# Nanobody variants against an SH3b domain-containing protein

The starting design is a nanobody that sits against an SH3b domain-containing protein from Actinomycetes, with CDR3 running alongside a target strand and CDR1 and CDR2 covering a neighbouring patch.

Target: MNTKRTAVTTAAVLTLLGTLFASPAAAAPPQGDFTATGVKIRSSYHTDSSVRGHGNPGDGYTWMGGQSNAEAVHCPDGSVKDHWTYVHNNRTGVEGYVSDCFIREF

Starting design: QLQLVESGGGLVQAGGSMRLSCAASGFTRIYWMGWHRQAPGKQRELVAKILDDSTRFDDSVKGRFTISRDNTKNTVYLQMNSLKVEDTAVYYCAALEYVSGKPELYWGQGTQVTVSS

Numbering is sequential along each chain. CDR3 pairs with the backbone of target A26 and A28, while the other loops gather around target W63, M64 and E105. All structures and binding changes here are computed predictions, not experimental observations. Each variant is made from, and compared with, the best design so far, called the baseline.

## K49N and E104Q

Q: Is the K49N/E104Q variant a stronger binder than the baseline?

A: No, it is predicted to be weaker. Binder K49 forms a salt bridge with target E105 and hydrogen-bonds to Q31, while binder E104 hydrogen-bonds to the target backbone at A26 and A27. Removing their charges may weaken these links, though the variant's placement is uncertain.

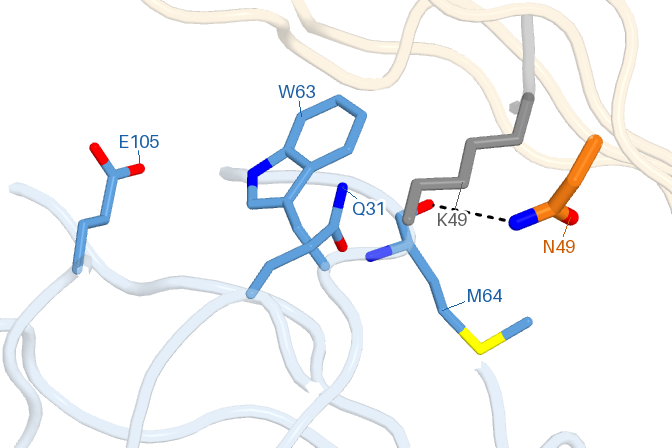
K49N, with the old side chain gray, the new one orange, and target Q31, W63, M64 and E105 blue. Only one of the repeated predictions is pictured each time, with dashes for its possible hydrogen bonds; some don't hold up in repeat predictions, and the text doesn't count them.

## K49E and Y98G

Q: Would K49E with Y98G strengthen the binder's grip?

A: No, the modelled grip weakens. No reliable structure emerges, but glutamate at binder position 49 could repel target E105, and glycine removes the tyrosine side chain that meets target M64, H88 and E95.

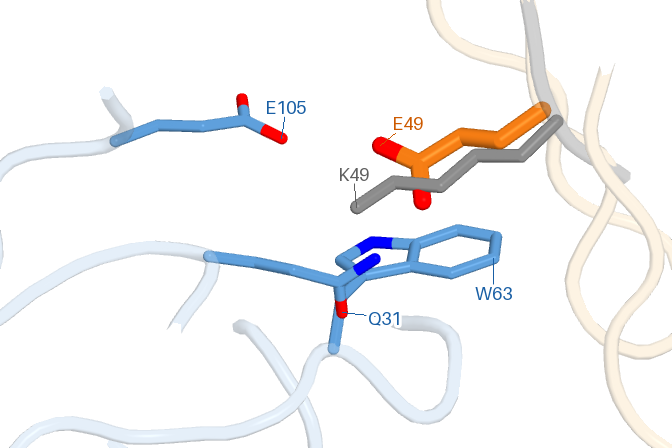
K49E overlaid on the baseline pose, with target Q31, W63 and E105.

## R56K and L105W

Q: Is the R56K/L105W variant a weaker or stronger partner for the target?

A: Weaker, by prediction. Binder R56 lies against target W63 and pairs with its E105; binder L105 rests on target A28. Lysine keeps the charge but lacks arginine's flat tip, and tryptophan may be too bulky. The new contacts are unresolved.

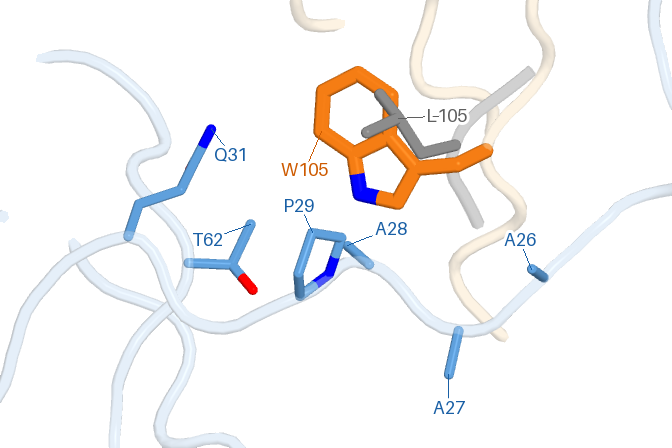
L105W overlaid on the baseline pose, with target A26, A28 and P29.

## K49V and I50V

Q: Do K49V and I50V give tighter, looser or the same binding?

A: Looser, as computed. Valine cannot replace binder K49's salt bridge, whereas binder I50 only grazes target W63. The lost charge is the likelier cause, but the mutations come together and the pose is uncertain.

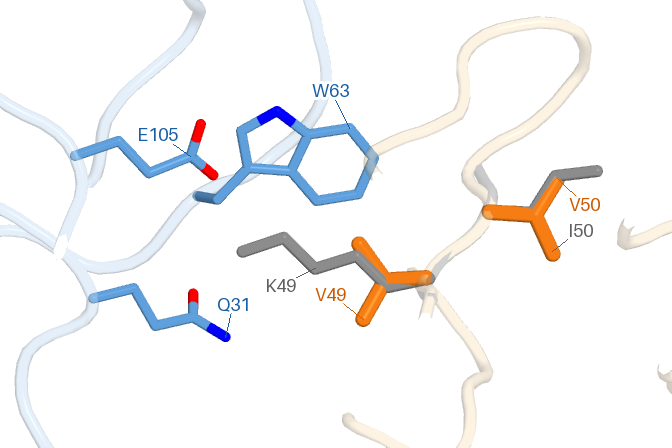
K49V and I50V overlaid on the baseline pose, with target Q31, W63 and E105.

## P103Y and L105Q

Q: Would one anticipate the P103Y/L105Q variant to bind less well than the baseline?

A: No, better binding is predicted. Both positions keep their backbone hydrogen bonds. Binder Y103 trades proline's contact with target T62 for M64, stays against H88 and hydrogen-bonds to E95. Binder Q105 adds target P29, and binder W32 settles against target Q31.

Meanwhile, binder Y98 gives up its packing against target M64 and its hydrogen bonds to H88 and E95, so the new ring seems to take over that patch. This variant becomes the baseline.

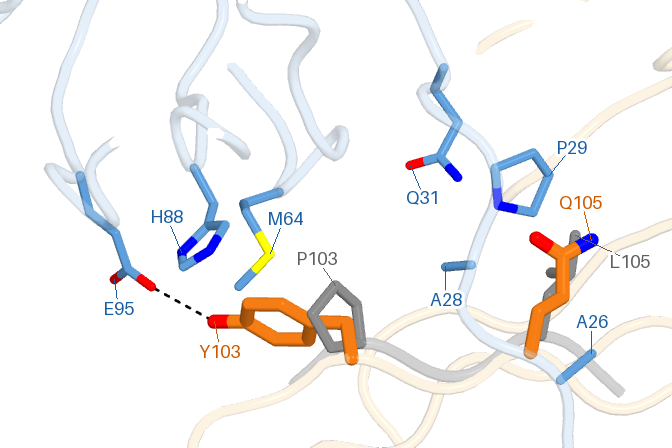
P103Y and L105Q with target A28, P29, M64, H88 and E95.

## E104N and Q105N

Q: Is the E104N/Q105N variant a stronger binder than the baseline?

A: No, it is computed to be weaker. Binder E104 leans on target A25, and binder Q105 on target A28 and P29. The shorter asparagines may cover this stretch less well, though their positions are unclear.

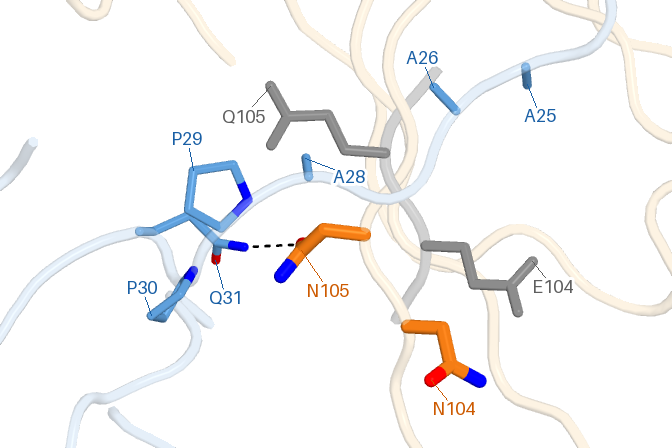
E104N and Q105N with target A25, A26, A28 and P29.

## W32I and Y106S

Q: Would W32I with Y106S strengthen the binder's grip?

A: No, a weaker grip is predicted. Binder W32 covers target Q31 and W63, and binder Y106 covers target A25. Smaller side chains probably sacrifice packing, but there is no dependable structure to check.

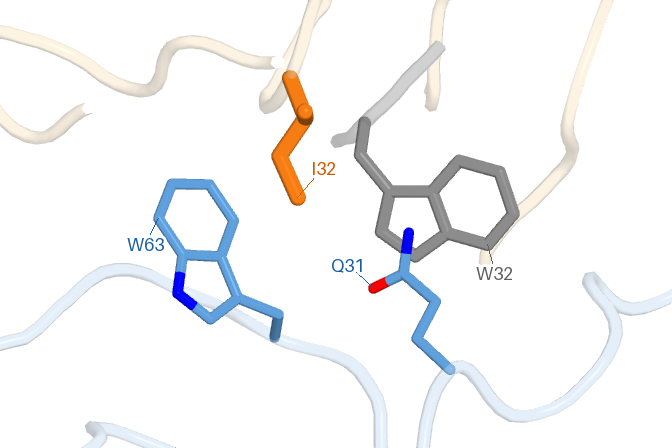
W32I with target Q31 and W63.

## S54M and T55V

Q: Is the S54M/T55V variant a weaker or stronger partner?

A: Much weaker, the prediction suggests. Binder S54 nestles against target W63 and G65 and hydrogen-bonds to the G66 backbone; binder T55 hardly reaches the target. Methionine lacks the hydroxyl and may crowd this spot, though the new arrangement is uncertain.

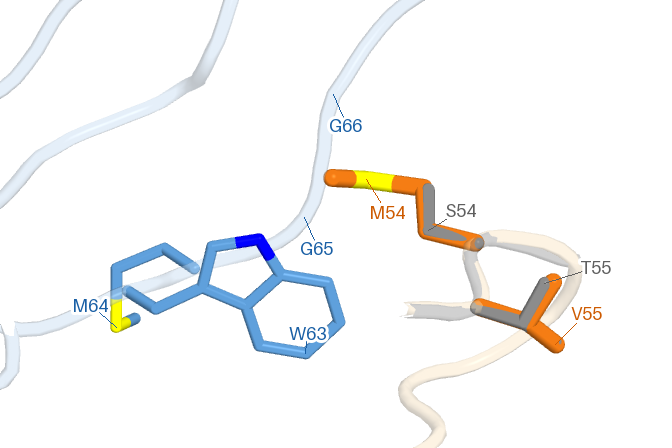
S54M and T55V overlaid on the baseline pose, with target W63, G65 and G66.

## L51N and L96Y

Q: What is the verdict on L51N with L96Y: tighter, looser or the same?

A: Far looser, as modelled. Binder L51 sits on target W63 and M64, a hydrophobic surface likely to suit asparagine poorly. Binder L96 only brushes target A28 and T62, and without a trustworthy pose the tyrosine's effect is unknown.

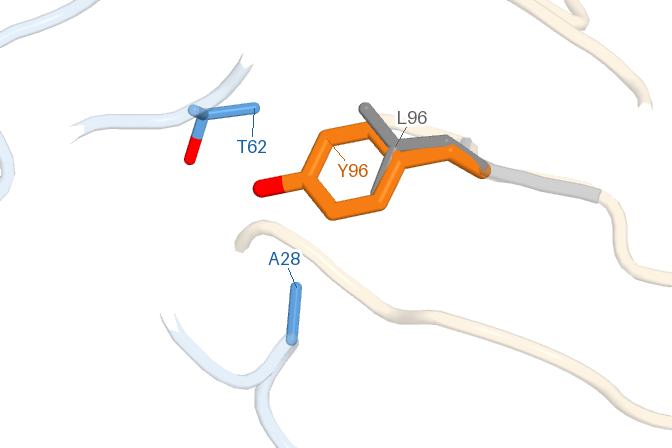
L96Y overlaid on the baseline pose, with target A28 and T62.

## S54N and Y103W

Q: Would one expect the S54N/Y103W variant to bind less well than the baseline?

A: Yes, weaker binding is expected. Both side chains grow: binder position 54 beside target G65, and binder position 103 against target M64 and H88. Either might fit less comfortably, but the complex is too uncertain to say which.

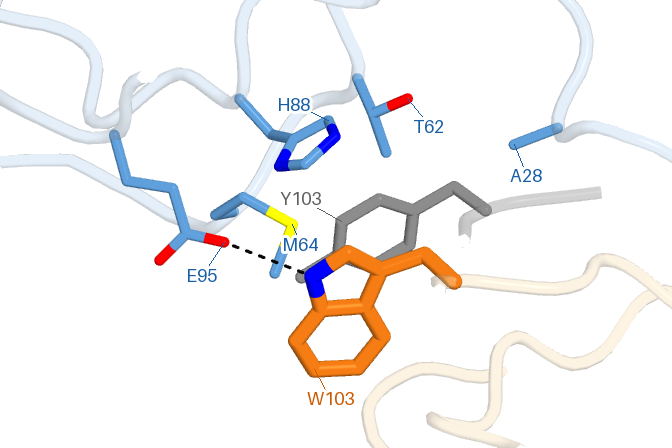
Y103W with target T62, M64, H88 and E95.

## Y31E and R56Y

Q: Is the Y31E/R56Y variant a stronger binder than the baseline?

A: No, weaker binding is predicted. Y31E puts a charge where a binder ring meets hydrophobic target M64, and R56Y removes a salt bridge to target E105. Both are plausible costs, although the variant cannot be placed reliably.

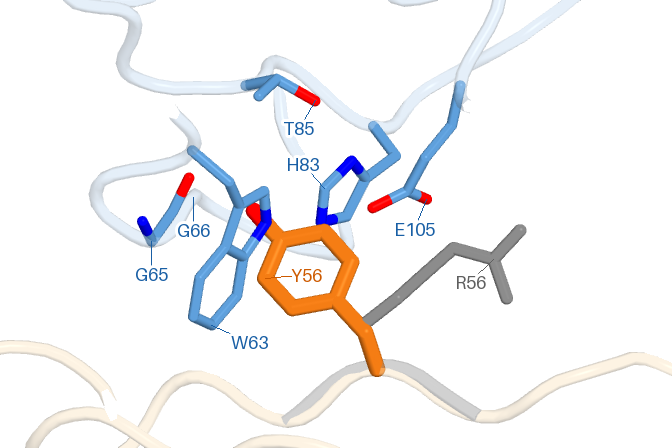
R56Y overlaid on the baseline pose, with target W63, H83, T85 and E105.

## K49G and E104D

Q: Would K49G with E104D strengthen the binder's grip?

A: No, the computed grip weakens sharply. In this baseline, binder K49 rests on target W63 and binder E104 on target A25. Glycine removes the former side chain and may loosen the local backbone, while aspartate shortens the latter. The resulting contacts are unknown.

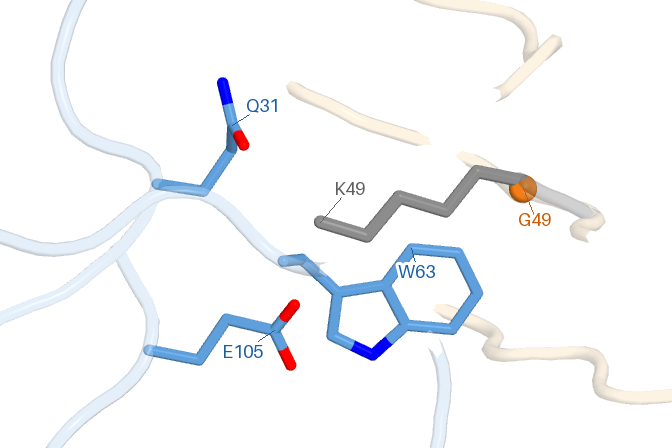
K49G overlaid on the baseline pose, with target Q31, W63 and E105.

## W32Y and L51R

Q: Is the W32Y/L51R variant a weaker or stronger partner?

A: Far weaker, by prediction. Binder W32 and L51 both press against target W63. A smaller ring and a charged arginine could disrupt that hydrophobic cluster, though no clear pose confirms it.

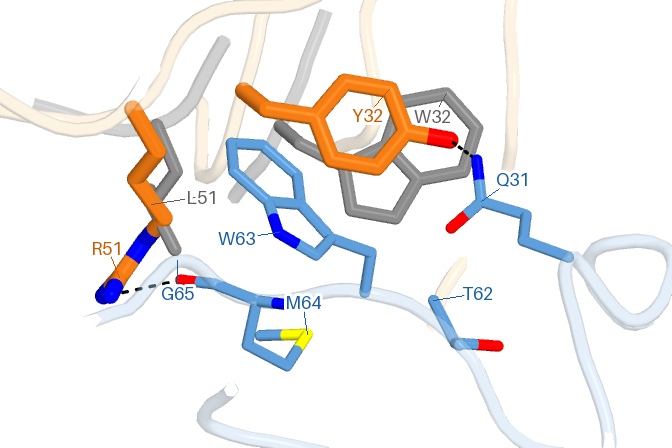
W32Y and L51R with target Q31, W63 and M64.

## Y103F and E104L

Q: Do Y103F and E104L give tighter, looser or the same binding?

A: Much tighter, as modelled. Binder F103 loses the hydrogen bond to target E95 but adds T62 to its packing against M64 and H88. Binder L104 leaves target A25 and merely skims A26 to A28. The pose shifts: the backbones of binder L2, L4 and W107 gain hydrogen bonds to target S23, while binder Q105 loses target P29.

The gain may reflect a better-seated ring and closer framework, but neither mutation can be credited alone. Both carry forward into the baseline.

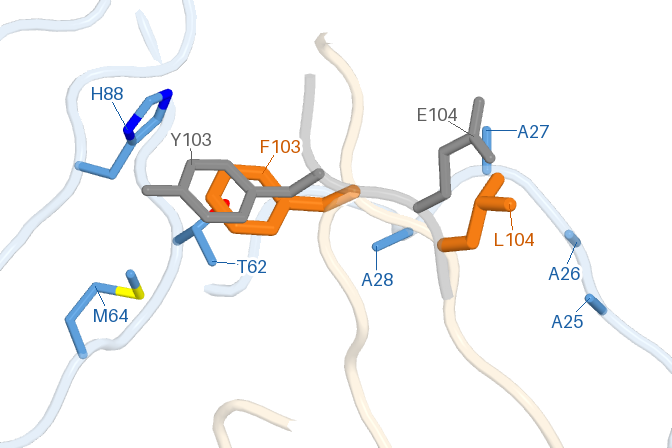
Y103F and E104L with target A25 to A28, T62, M64 and H88.

## K49V and S54N

Q: Would one anticipate the K49V/S54N variant to bind less well than the baseline?

A: Yes, much weaker binding is predicted. Binder V49 still touches target W63 but loses the salt bridge to E105 present in this baseline. Binder N54 keeps serine's contacts, which points toward the lost charge as a cause. Elsewhere, binder L2, L4 and W32 lose hydrogen bonds, and new contacts from binder R56, L104 and W107 apparently do not compensate.

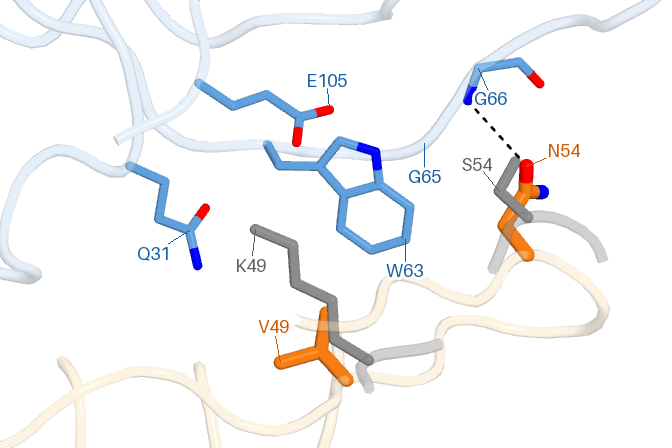
K49V and S54N with target W63, G65, G66 and E105.

## K49Y and L51M

Q: Is the K49Y/L51M variant a stronger binder than the baseline?

A: No, it is computed to be far weaker. Binder Y49 lies against target Q31 and W63 and hydrogen-bonds to the W63 backbone, but the salt bridge disappears. The pose shifts, binder M51 leaves target W63 and M64 for A28, and binder W32 loses its hydrogen bond to target Q31. These losses seem to outweigh the additions.

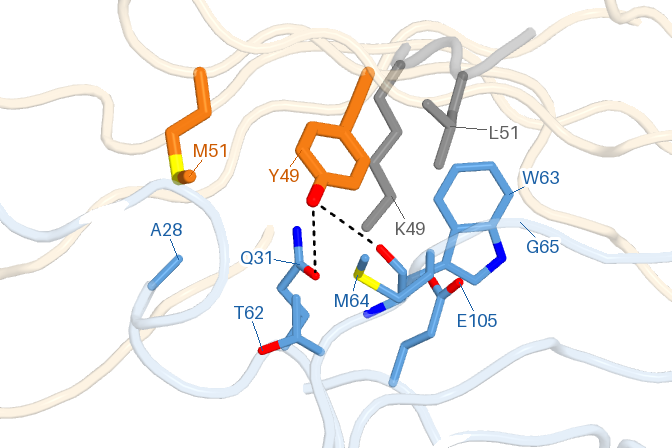
K49Y and L51M with target A28, Q31, W63, M64 and E105.

## L51P and S54Y

Q: Would L51P with S54Y strengthen the binder's grip?

A: No, the predicted grip is much weaker. Proline may distort CDR2 where leucine covers target W63 and M64, and tyrosine may be too large for serine's place beside target G65 and G66. The variant's geometry remains unsettled.

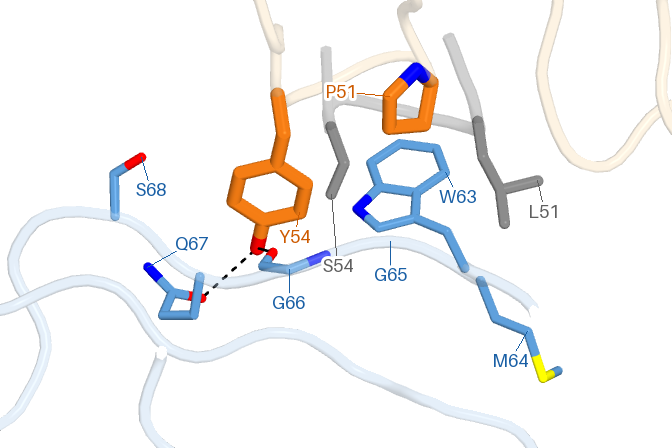
L51P and S54Y with target W63, M64, G65 and G66.

## Q105L and Y106R

Q: Is the Q105L/Y106R variant a weaker or stronger partner?

A: Stronger, the prediction suggests. Binder position 105 returns to leucine, keeping its backbone bond to target A26 and its packing against A28. Binder R106 retains tyrosine's contact with target A25, and also lies against S23 and hydrogen-bonds to its backbone. That added reach may explain the gain, though leucine could also suit the alanine surface better. This variant becomes the baseline.

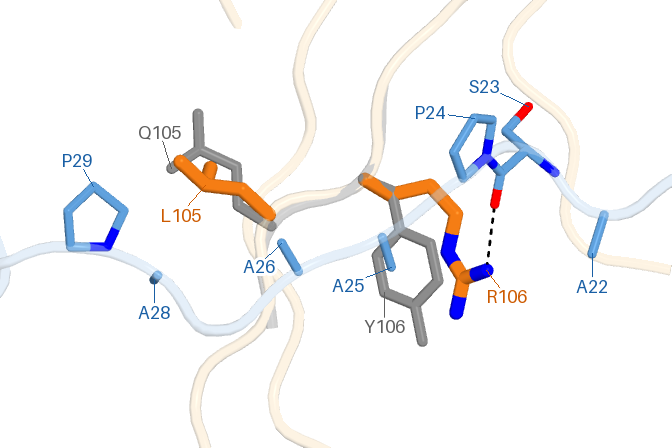
Q105L and Y106R with target S23, A25, A26 and A28.

## K49Q and R56I

Q: What is the verdict on K49Q with R56I: tighter, looser or the same?

A: Far looser, as computed. Binder K49 and R56 both rest on target W63 and form salt bridges with its E105. Neutral replacements probably leave that glutamate without a charged partner, although no firm pose is available.

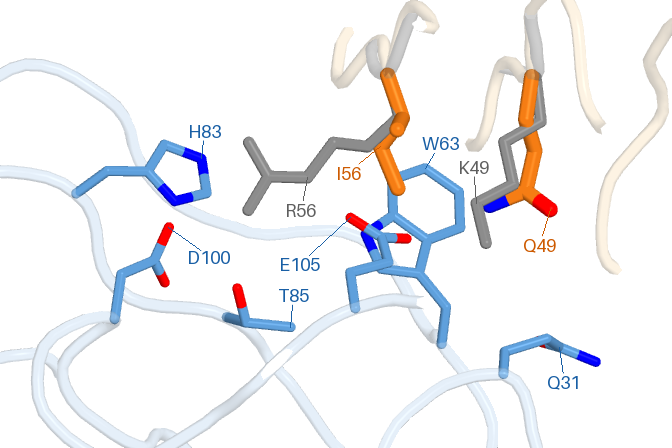
K49Q and R56I overlaid on the baseline pose, with target Q31, W63 and E105.

## The final design and what the target wants

The best design overall is the Q105L/Y106R variant, predicted to bind far better than the start and modelled with a confident interface. Its net mutations are P103F, E104L and Y106R.

Final sequence: QLQLVESGGGLVQAGGSMRLSCAASGFTRIYWMGWHRQAPGKQRELVAKILDDSTRFDDSVKGRFTISRDNTKNTVYLQMNSLKVEDTAVYYCAALEYVSGKFLLRWGQGTQVTVSS

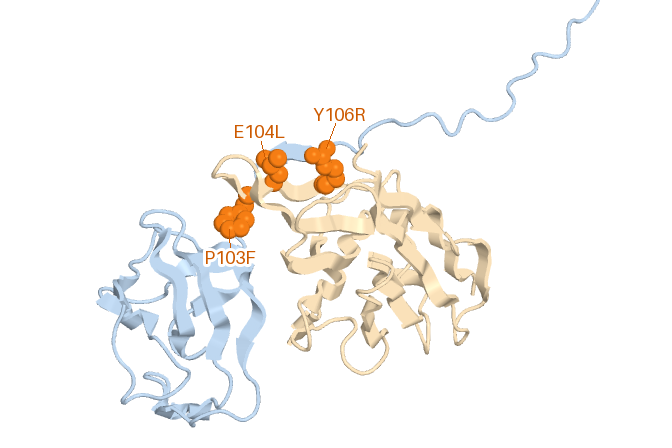
The final complex, with the target pale blue, the binder pale orange and side chains that differ from the start as orange spheres.

Every variant changes a pair of residues, so preferences at single positions are inferences.

Around target W63 and M64, the predictions favor hydrophobic cover from binder Y31, W32 and L51, with a small hydrogen-bonding serine at binder position 54 beside target G65 and G66. They also favor long, positive side chains at binder K49 and R56, which cover target W63 while pairing with its E105.

Along target S23 to A28, they favor backbone pairing through binder positions 103 and 105, extended by framework residues L2, L4 and W107. The preferred CDR3 has phenylalanine at 103 against target T62, M64 and H88, leucines at binder positions 104 and 105, and arginine at 106 reaching target S23.

The predictions argue against removing or reversing the binder's charge at 49, replacing R56 even with lysine, shrinking W32, enlarging S54, or exchanging L51 for a polar residue, proline or even methionine.